# A nanobody on the helices and strand edge of a DUF1330 protein

The surface this nanobody covers has two parts: a helical face of mixed greasy and charged side chains, and a neighbouring strand with backbone groups free to hydrogen bond. It belongs to a bacterial DUF1330 domain-containing protein. Every structure and binding effect here is computed, not measured.

Target sequence: MGVIMRIIQQFDPAYEREFMALEKQFDALEKQRPDYPKGKRMQPISGGEPAHSLIWQYEFPDLETAYQTLNFFSGDDGHEDLFRQQVAFIRLVKIEFYKSLDF

Starting nanobody: EVQLVESGGGQVETGGSLRLSCQASGSLDDINLLAWFRQRPGKEREFVATIMRFFSRITYGSSVKGRFTISRDNAKSTVYLQMNSLKPEDTAVYYCYAVTEVGYSWGQGTQVTVSS

Numbering is sequential along each chain, not by an antibody scheme. Each mutant is compared with the parent, the best design so far, which stays unless replaced. Swapped residues are the binder's, and the residues they touch are the target's.

## The helical face and the strand

The first mutant is S56G/R57K/E101D. In CDR2, Ser56 has no steady partner and Arg57 rests on Ser74; in CDR3, Glu101 lies against Lys94. These swaps are expected to weaken the complex. Lys57 and Asp101 keep the same partners, so contacts do not explain the loss.

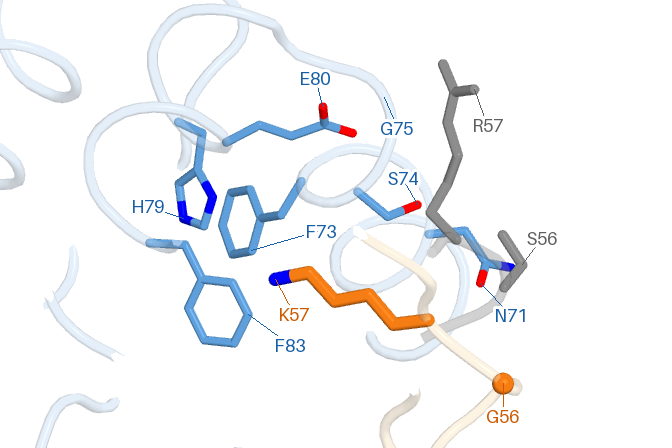
R57K and S56G near target Asn71, Ser74 and Glu80, with old side chains gray, new ones orange and the target blue. In every panel, a dashed line is a polar contact in that particular model; the discussion ignores those that don't recur across predictions.

In L33I/A35V/M52F, CDR1's Leu33 sits on Val87, Ala35 grazes it, and CDR2's Met52 meets Phe83. The modelled interface is more stable, and this becomes the parent. Ile33 reaches Phe83 and Val93, Phe52 keeps Phe83, and Val35 takes over from binder Phe37 on Val87. Together they probably fill this greasy patch better.

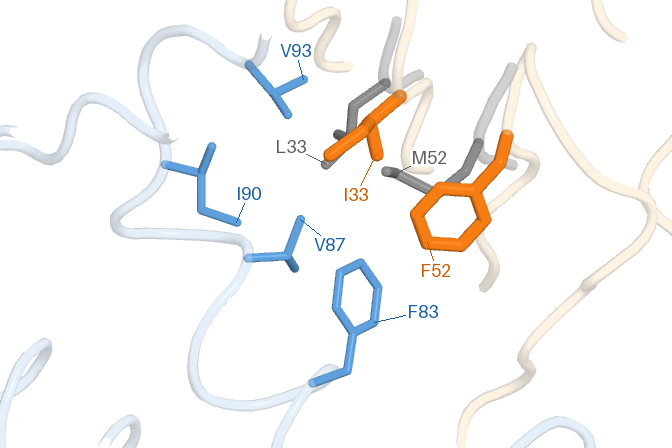
L33I and M52F beside target Phe83, Val87 and Val93.

Y97W/Y104W changes two CDR3 tyrosines: Tyr97 hydrogen bonds to Arg91 and the Ile90 backbone, while Tyr104 lies on Arg91 and pairs with its backbone. The prediction classes it as strongly affinity-reducing. No reliable pose emerges; tryptophan lacks the hydroxyl and may be too bulky.

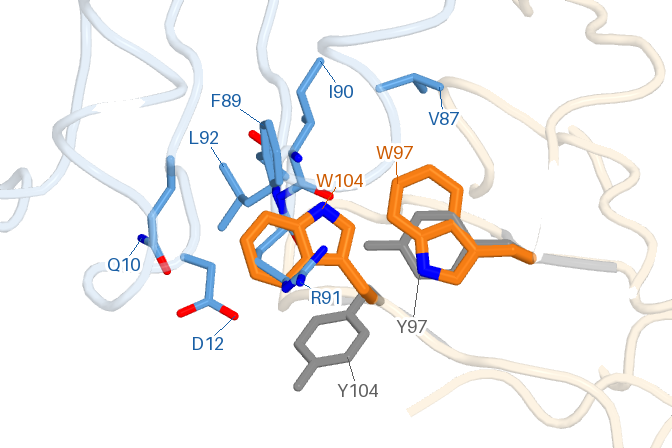
Y97W and Y104W overlaid on the parent's pose near target Ile90 and Arg91.

F55V/E101L alters Phe55, which touches Leu70, and Glu101, beside Lys94. It is expected to weaken the complex greatly. Its placement is uncertain. Valine may fall short of the helix, and leucine cannot complement lysine's charge.

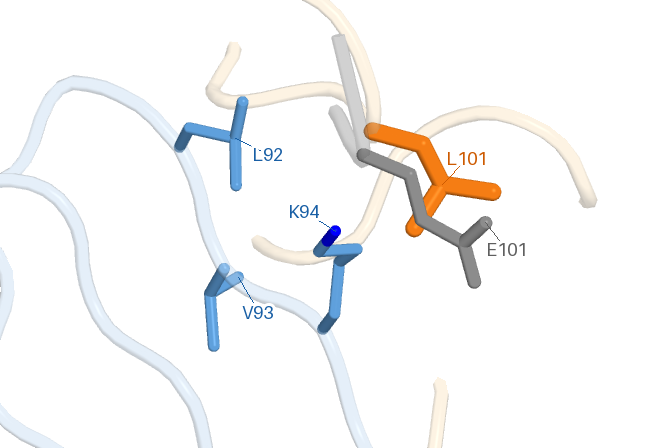
E101L overlaid on the parent's pose beside target Lys94.

## CDR2 along the helices

F54I/R57I replaces Phe54, on Ile95, and Arg57, on Ser74. The predicted interface is plausibly more stable, and both swaps carry forward. Ile54 adds Val93, while Ile57 adds Glu80 and Phe83. Binder Ser56 gains a backbone hydrogen bond to Ser74, and binder Thr59 bonds to Arg84. Compact branched side chains may let the loop settle closer.

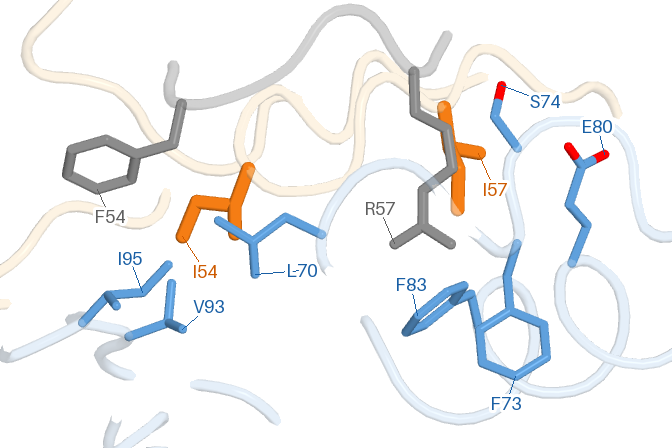
F54I and R57I among target Ser74, Glu80, Phe83, Val93 and Ile95.

In F55L/T59I/Y104I, Phe55 starts on Ile7, Leu70 and Phe83, Thr59 bonds to Glu80 and Arg84, and Tyr104 covers Arg91. Predicted affinity falls sharply. Ile104 holds Arg91, but Leu55 touches only Tyr67, Ile59 cannot make threonine's hydrogen bonds, and CDR1 loses Val87. The damage is probably shared.

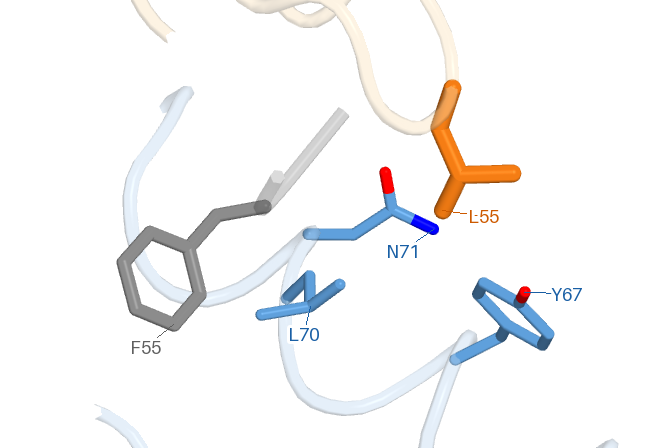
F55L near target Tyr67 and Leu70, with the parent overlaid on the mutant's pose.

## The patch around target Val87

V35A/Y97S shrinks Val35, on Val87, and Tyr97, bonded to Ile90 and Arg91. Expect a much weaker complex. The model finds no dependable pose. Serine has a hydroxyl, but probably cannot carry it far enough.

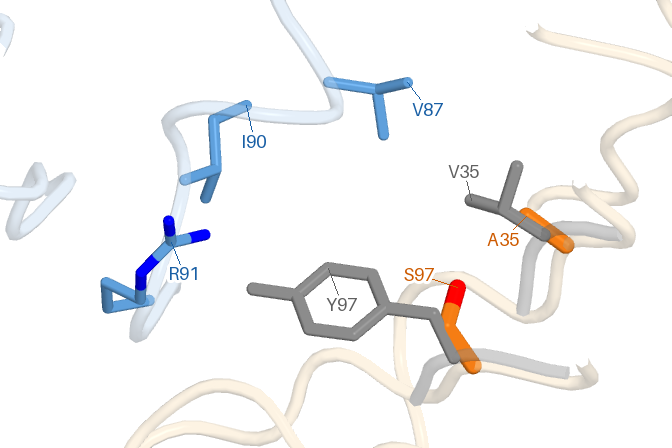
V35A and Y97S overlaid on the parent's pose near target Val87, Ile90 and Arg91.

I33L/F52M/I57F changes three packing residues: Ile33 on Val87, Ile90 and Val93; Phe52 on Phe83; and Ile57 on Ser74, Glu80 and Phe83. The modelled interface is less stable. Met52 and Phe57 keep those partners, but Leu33 touches only Phe83 and Val87, and binder Ser56 loses its bonds to Asn71 and Ser74. Both loops may sit less snugly.

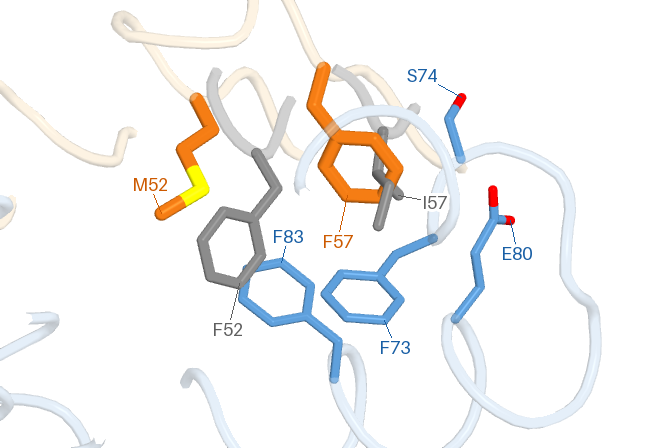
I57F and F52M against target Ser74, Glu80 and Phe83.

I33N/I58Y swaps the same Ile33 and Ile58, which only brushes Glu80. It is classed as strongly affinity-reducing in the model, with no settled pose. A polar amide likely suits Ile33's greasy surroundings poorly, though Tyr58 may contribute.

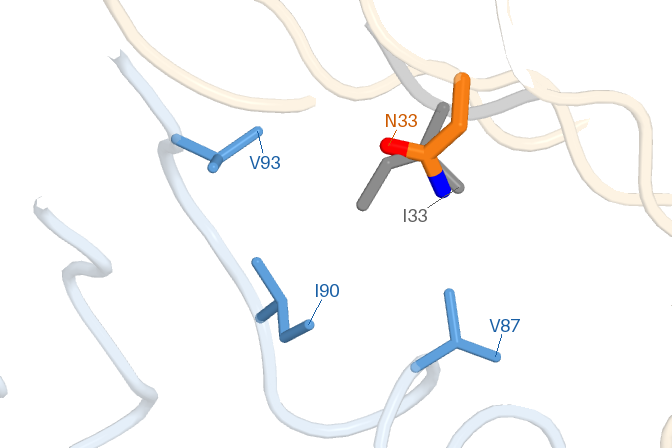
I33N overlaid on the parent's pose among target Val87, Ile90 and Val93.

I33L/S56G/I58T revisits those two isoleucines, along with Ser56, bonded to Asn71 and Ser74. It is expected to weaken the complex markedly. Leu33 touches only Phe83, Gly56 has no steady partner, and Thr58 skims Ser74. Leucine again misses the strand, suggesting that isoleucine's shape matters at 33.

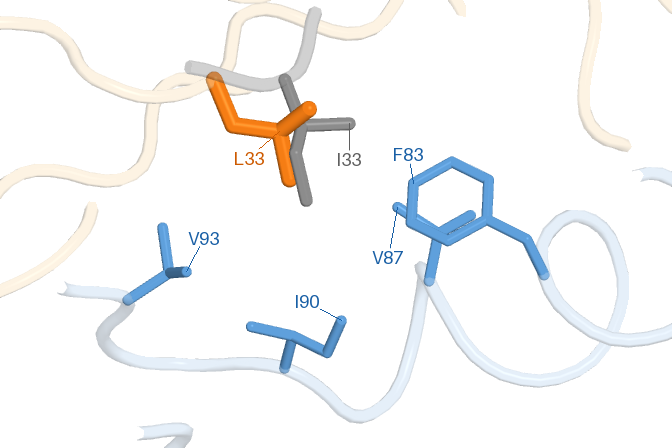
I33L near target Phe83, Val87, Ile90 and Val93.

## The strand edge and adjoining helices

S56D/V99T alters Ser56, with its two hydrogen bonds, and CDR3's Val99, on Ile90 and Leu92. The predicted interface is far less stable, and the pose is unresolved. Threonine matches valine's shape but puts a hydroxyl against hydrocarbon; aspartate's charge could also hurt.

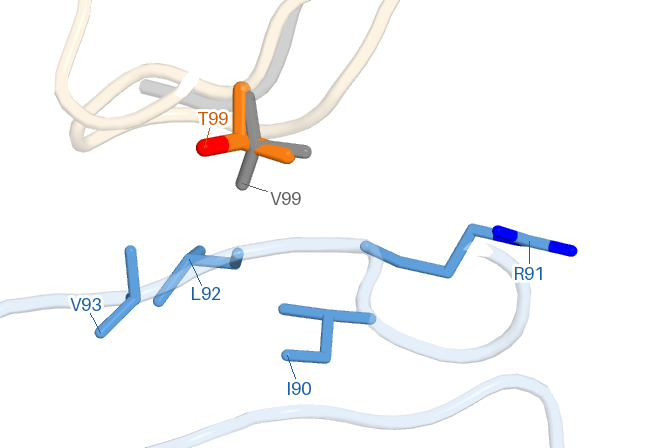
V99T overlaid on the parent's pose beside target Ile90 and Leu92.

In I57F/V102Y/Y104H, Ile57 spans Ser74, Glu80 and Phe83, Val102 grazes Leu92, and Tyr104 covers Arg91. Predicted affinity drops steeply. All three replacements keep those partners, but binder Ser56 again loses Ser74 when Phe57 is present. The ring may displace the loop, though that hardly explains so large a drop.

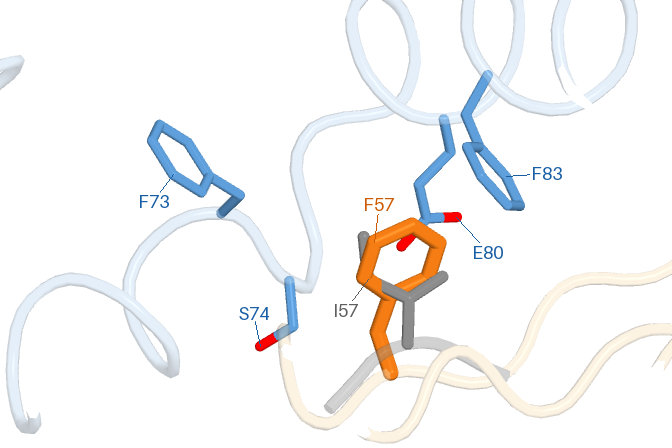
I57F against target Ser74, Glu80 and Phe83.

F52M/V102Y changes Phe52, on Phe83, and Val102, at the fringe of Leu92. The pair is expected to strengthen the complex and becomes the parent. Met52 reaches both Phe83 and Val87, while Tyr102 remains peripheral; binder Ile33 gives up Val87 and Ile90. Flexible methionine may fit well here, but both swaps have also appeared in losing mutants, and neither is tested alone.

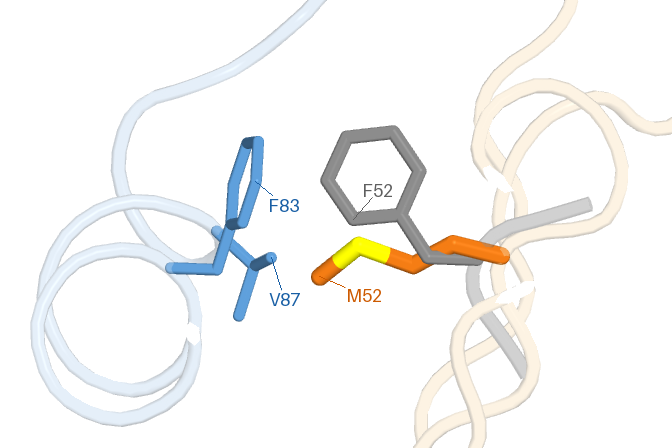
F52M beside target Phe83 and Val87.

V35W/S56I enlarges Val35, on Val87, and Ser56, whose backbone bonds to Ser74. The modelled interface is much less stable, without a trustworthy pose. Tryptophan probably overfills a space that valine fits.

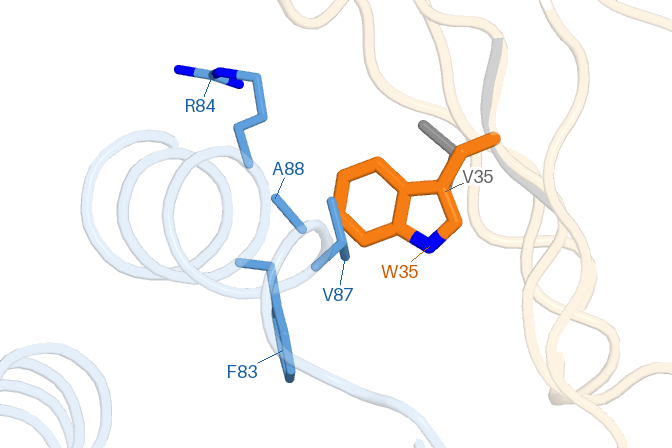
V35W overlaid on the parent's pose near target Phe83, Val87 and Ala88.

M52L/G103Q/Y104D replaces Met52, on Phe83 and Val87; Gly103, skimming Arg91 and Leu92; and Tyr104, paired with Arg91. The predicted class is strongly affinity-reducing. No convincing pose forms, so an acid offered to Arg91 does not rescue this combination. Losing the ring is one possible cause.

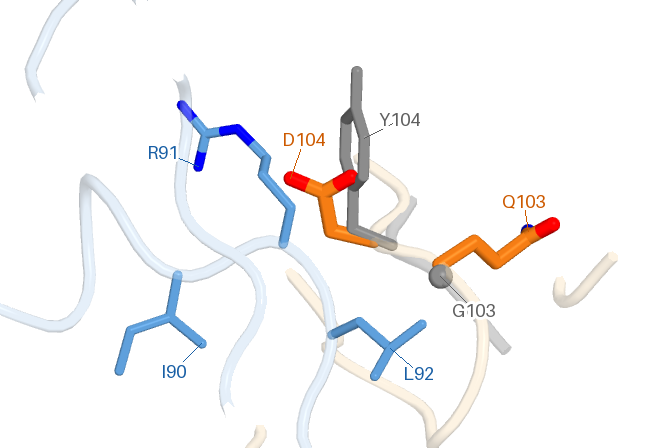
G103Q and Y104D overlaid on the parent's pose near target Arg91 and Leu92.

## The polar contacts at the rim

S56L/Y97F changes Ser56, bonded to Ser74, and Tyr97, bonded to Ile90 and Arg91. A far weaker complex is expected. Leu56 leans on Asn71 instead, and Phe97 makes only glancing contacts, with both hydrogen bonds gone. Together with the tryptophan and serine mutants, this suggests that position 97 needs a hydroxyl at tyrosine's reach.

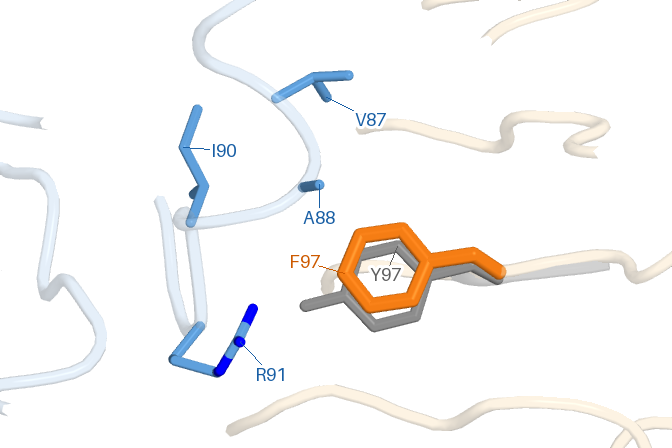
Y97F near target Val87, Ile90 and Arg91.

S56D/T59Y alters Ser56 again, plus Thr59, bonded to Glu80 and Arg84. The computed interface is much less stable. Tyr59 finds new hydrogen bonds to His79 and the Phe73 backbone but leaves Arg84, Asp56 has no steady partner, and binder Ile33 and Ile54 lose Val93. The new bonds seemingly cannot repay those losses.

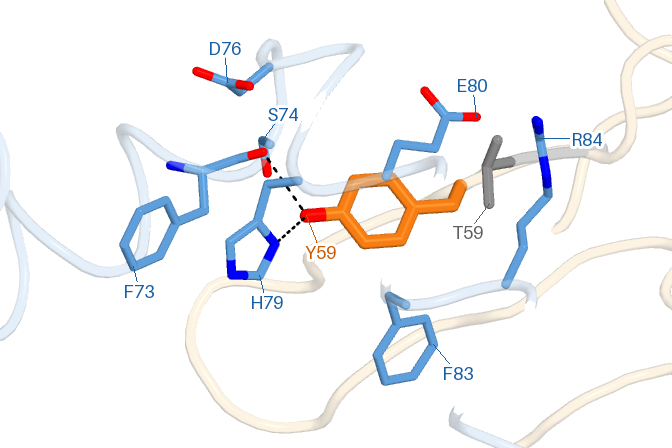
T59Y among target Phe73, His79, Glu80 and Arg84.

Y102F/G103Q swaps two residues that only brush the strand, Tyr102 at Leu92 and Gly103 at Arg91 and Leu92. The prediction classes it as affinity-reducing. Both stay peripheral, but binder Tyr104 loses its backbone bond to Arg91. Glycine may permit the conformation that this pairing needs.

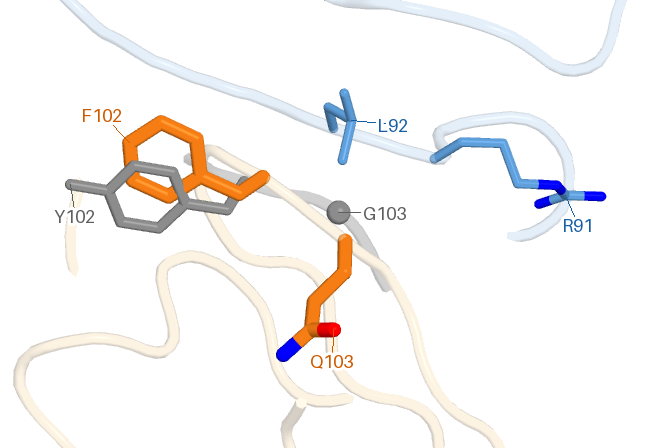
Y102F and G103Q beside target Arg91 and Leu92.

V35L/T59A/Y102N changes Val35, on Val87; Thr59, on Glu80 and Arg84; and the outlying Tyr102. It is expected to weaken the complex greatly, and its pose is undetermined. Alanine cannot make threonine's side-chain bonds, and leucine may crowd Val87.

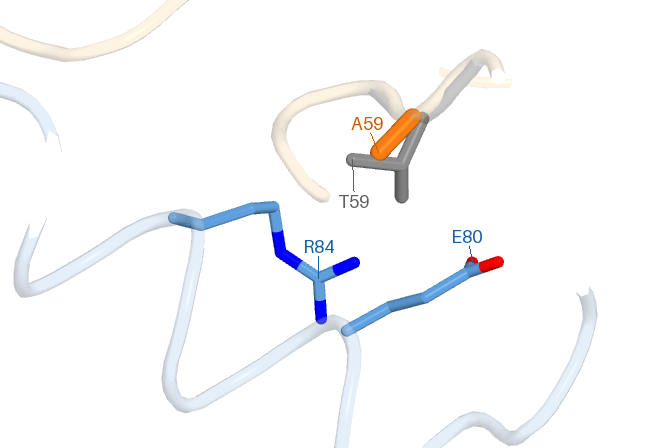
T59A overlaid on the parent's pose near target Glu80 and Arg84.

## The whole interface

The best design is the F52M/V102Y mutant, which differs from the start by L33I/A35V/F54I/R57I/V102Y, with position 52 back at methionine. It is predicted to bind far better than the start, in a confidently modelled pose.

Final nanobody: EVQLVESGGGQVETGGSLRLSCQASGSLDDINILVWFRQRPGKEREFVATIMRIFSIITYGSSVKGRFTISRDNAKSTVYLQMNSLKPEDTAVYYCYAVTEYGYSWGQGTQVTVSS

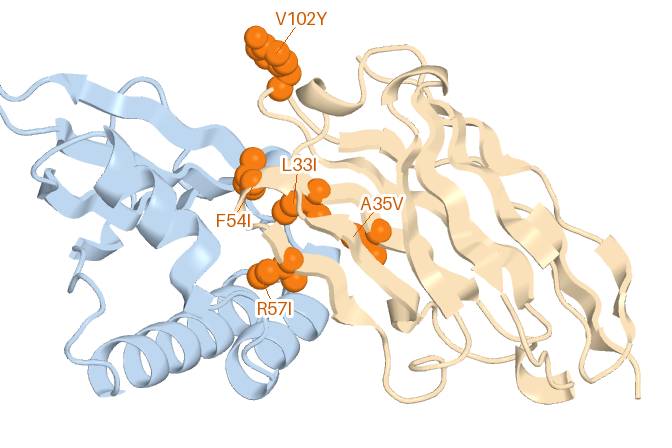
The final complex, target pale blue and binder pale orange, with side chains that differ from the start as orange spheres.

Since swaps always come in groups, preferences at single positions are inferences. Over the target's Leu70, Phe83, Val87, Val93 and Ile95, the predictions favor closely fitted hydrophobic side chains: binder Ile33, Val35, Met52, Ile54, Phe55 and Ile57. At the helical rim they favor small polar residues, with binder Ser56 at target Ser74 and binder Thr59 bridging target Glu80 and Arg84.

Along the strand, they favor binder Tyr97 bonding to target Ile90 and Arg91, a greasy binder Val99, and binder Glu101 beside target Lys94. Binder Thr100 and Tyr104 pair backbones with target Val93 and Arg91, perhaps helped by binder Gly103. The predictions argue against polar groups at binder positions 33 and 99, resizing Val35, a ring at 57, and giving up the hydroxyls of Thr59 and Tyr97.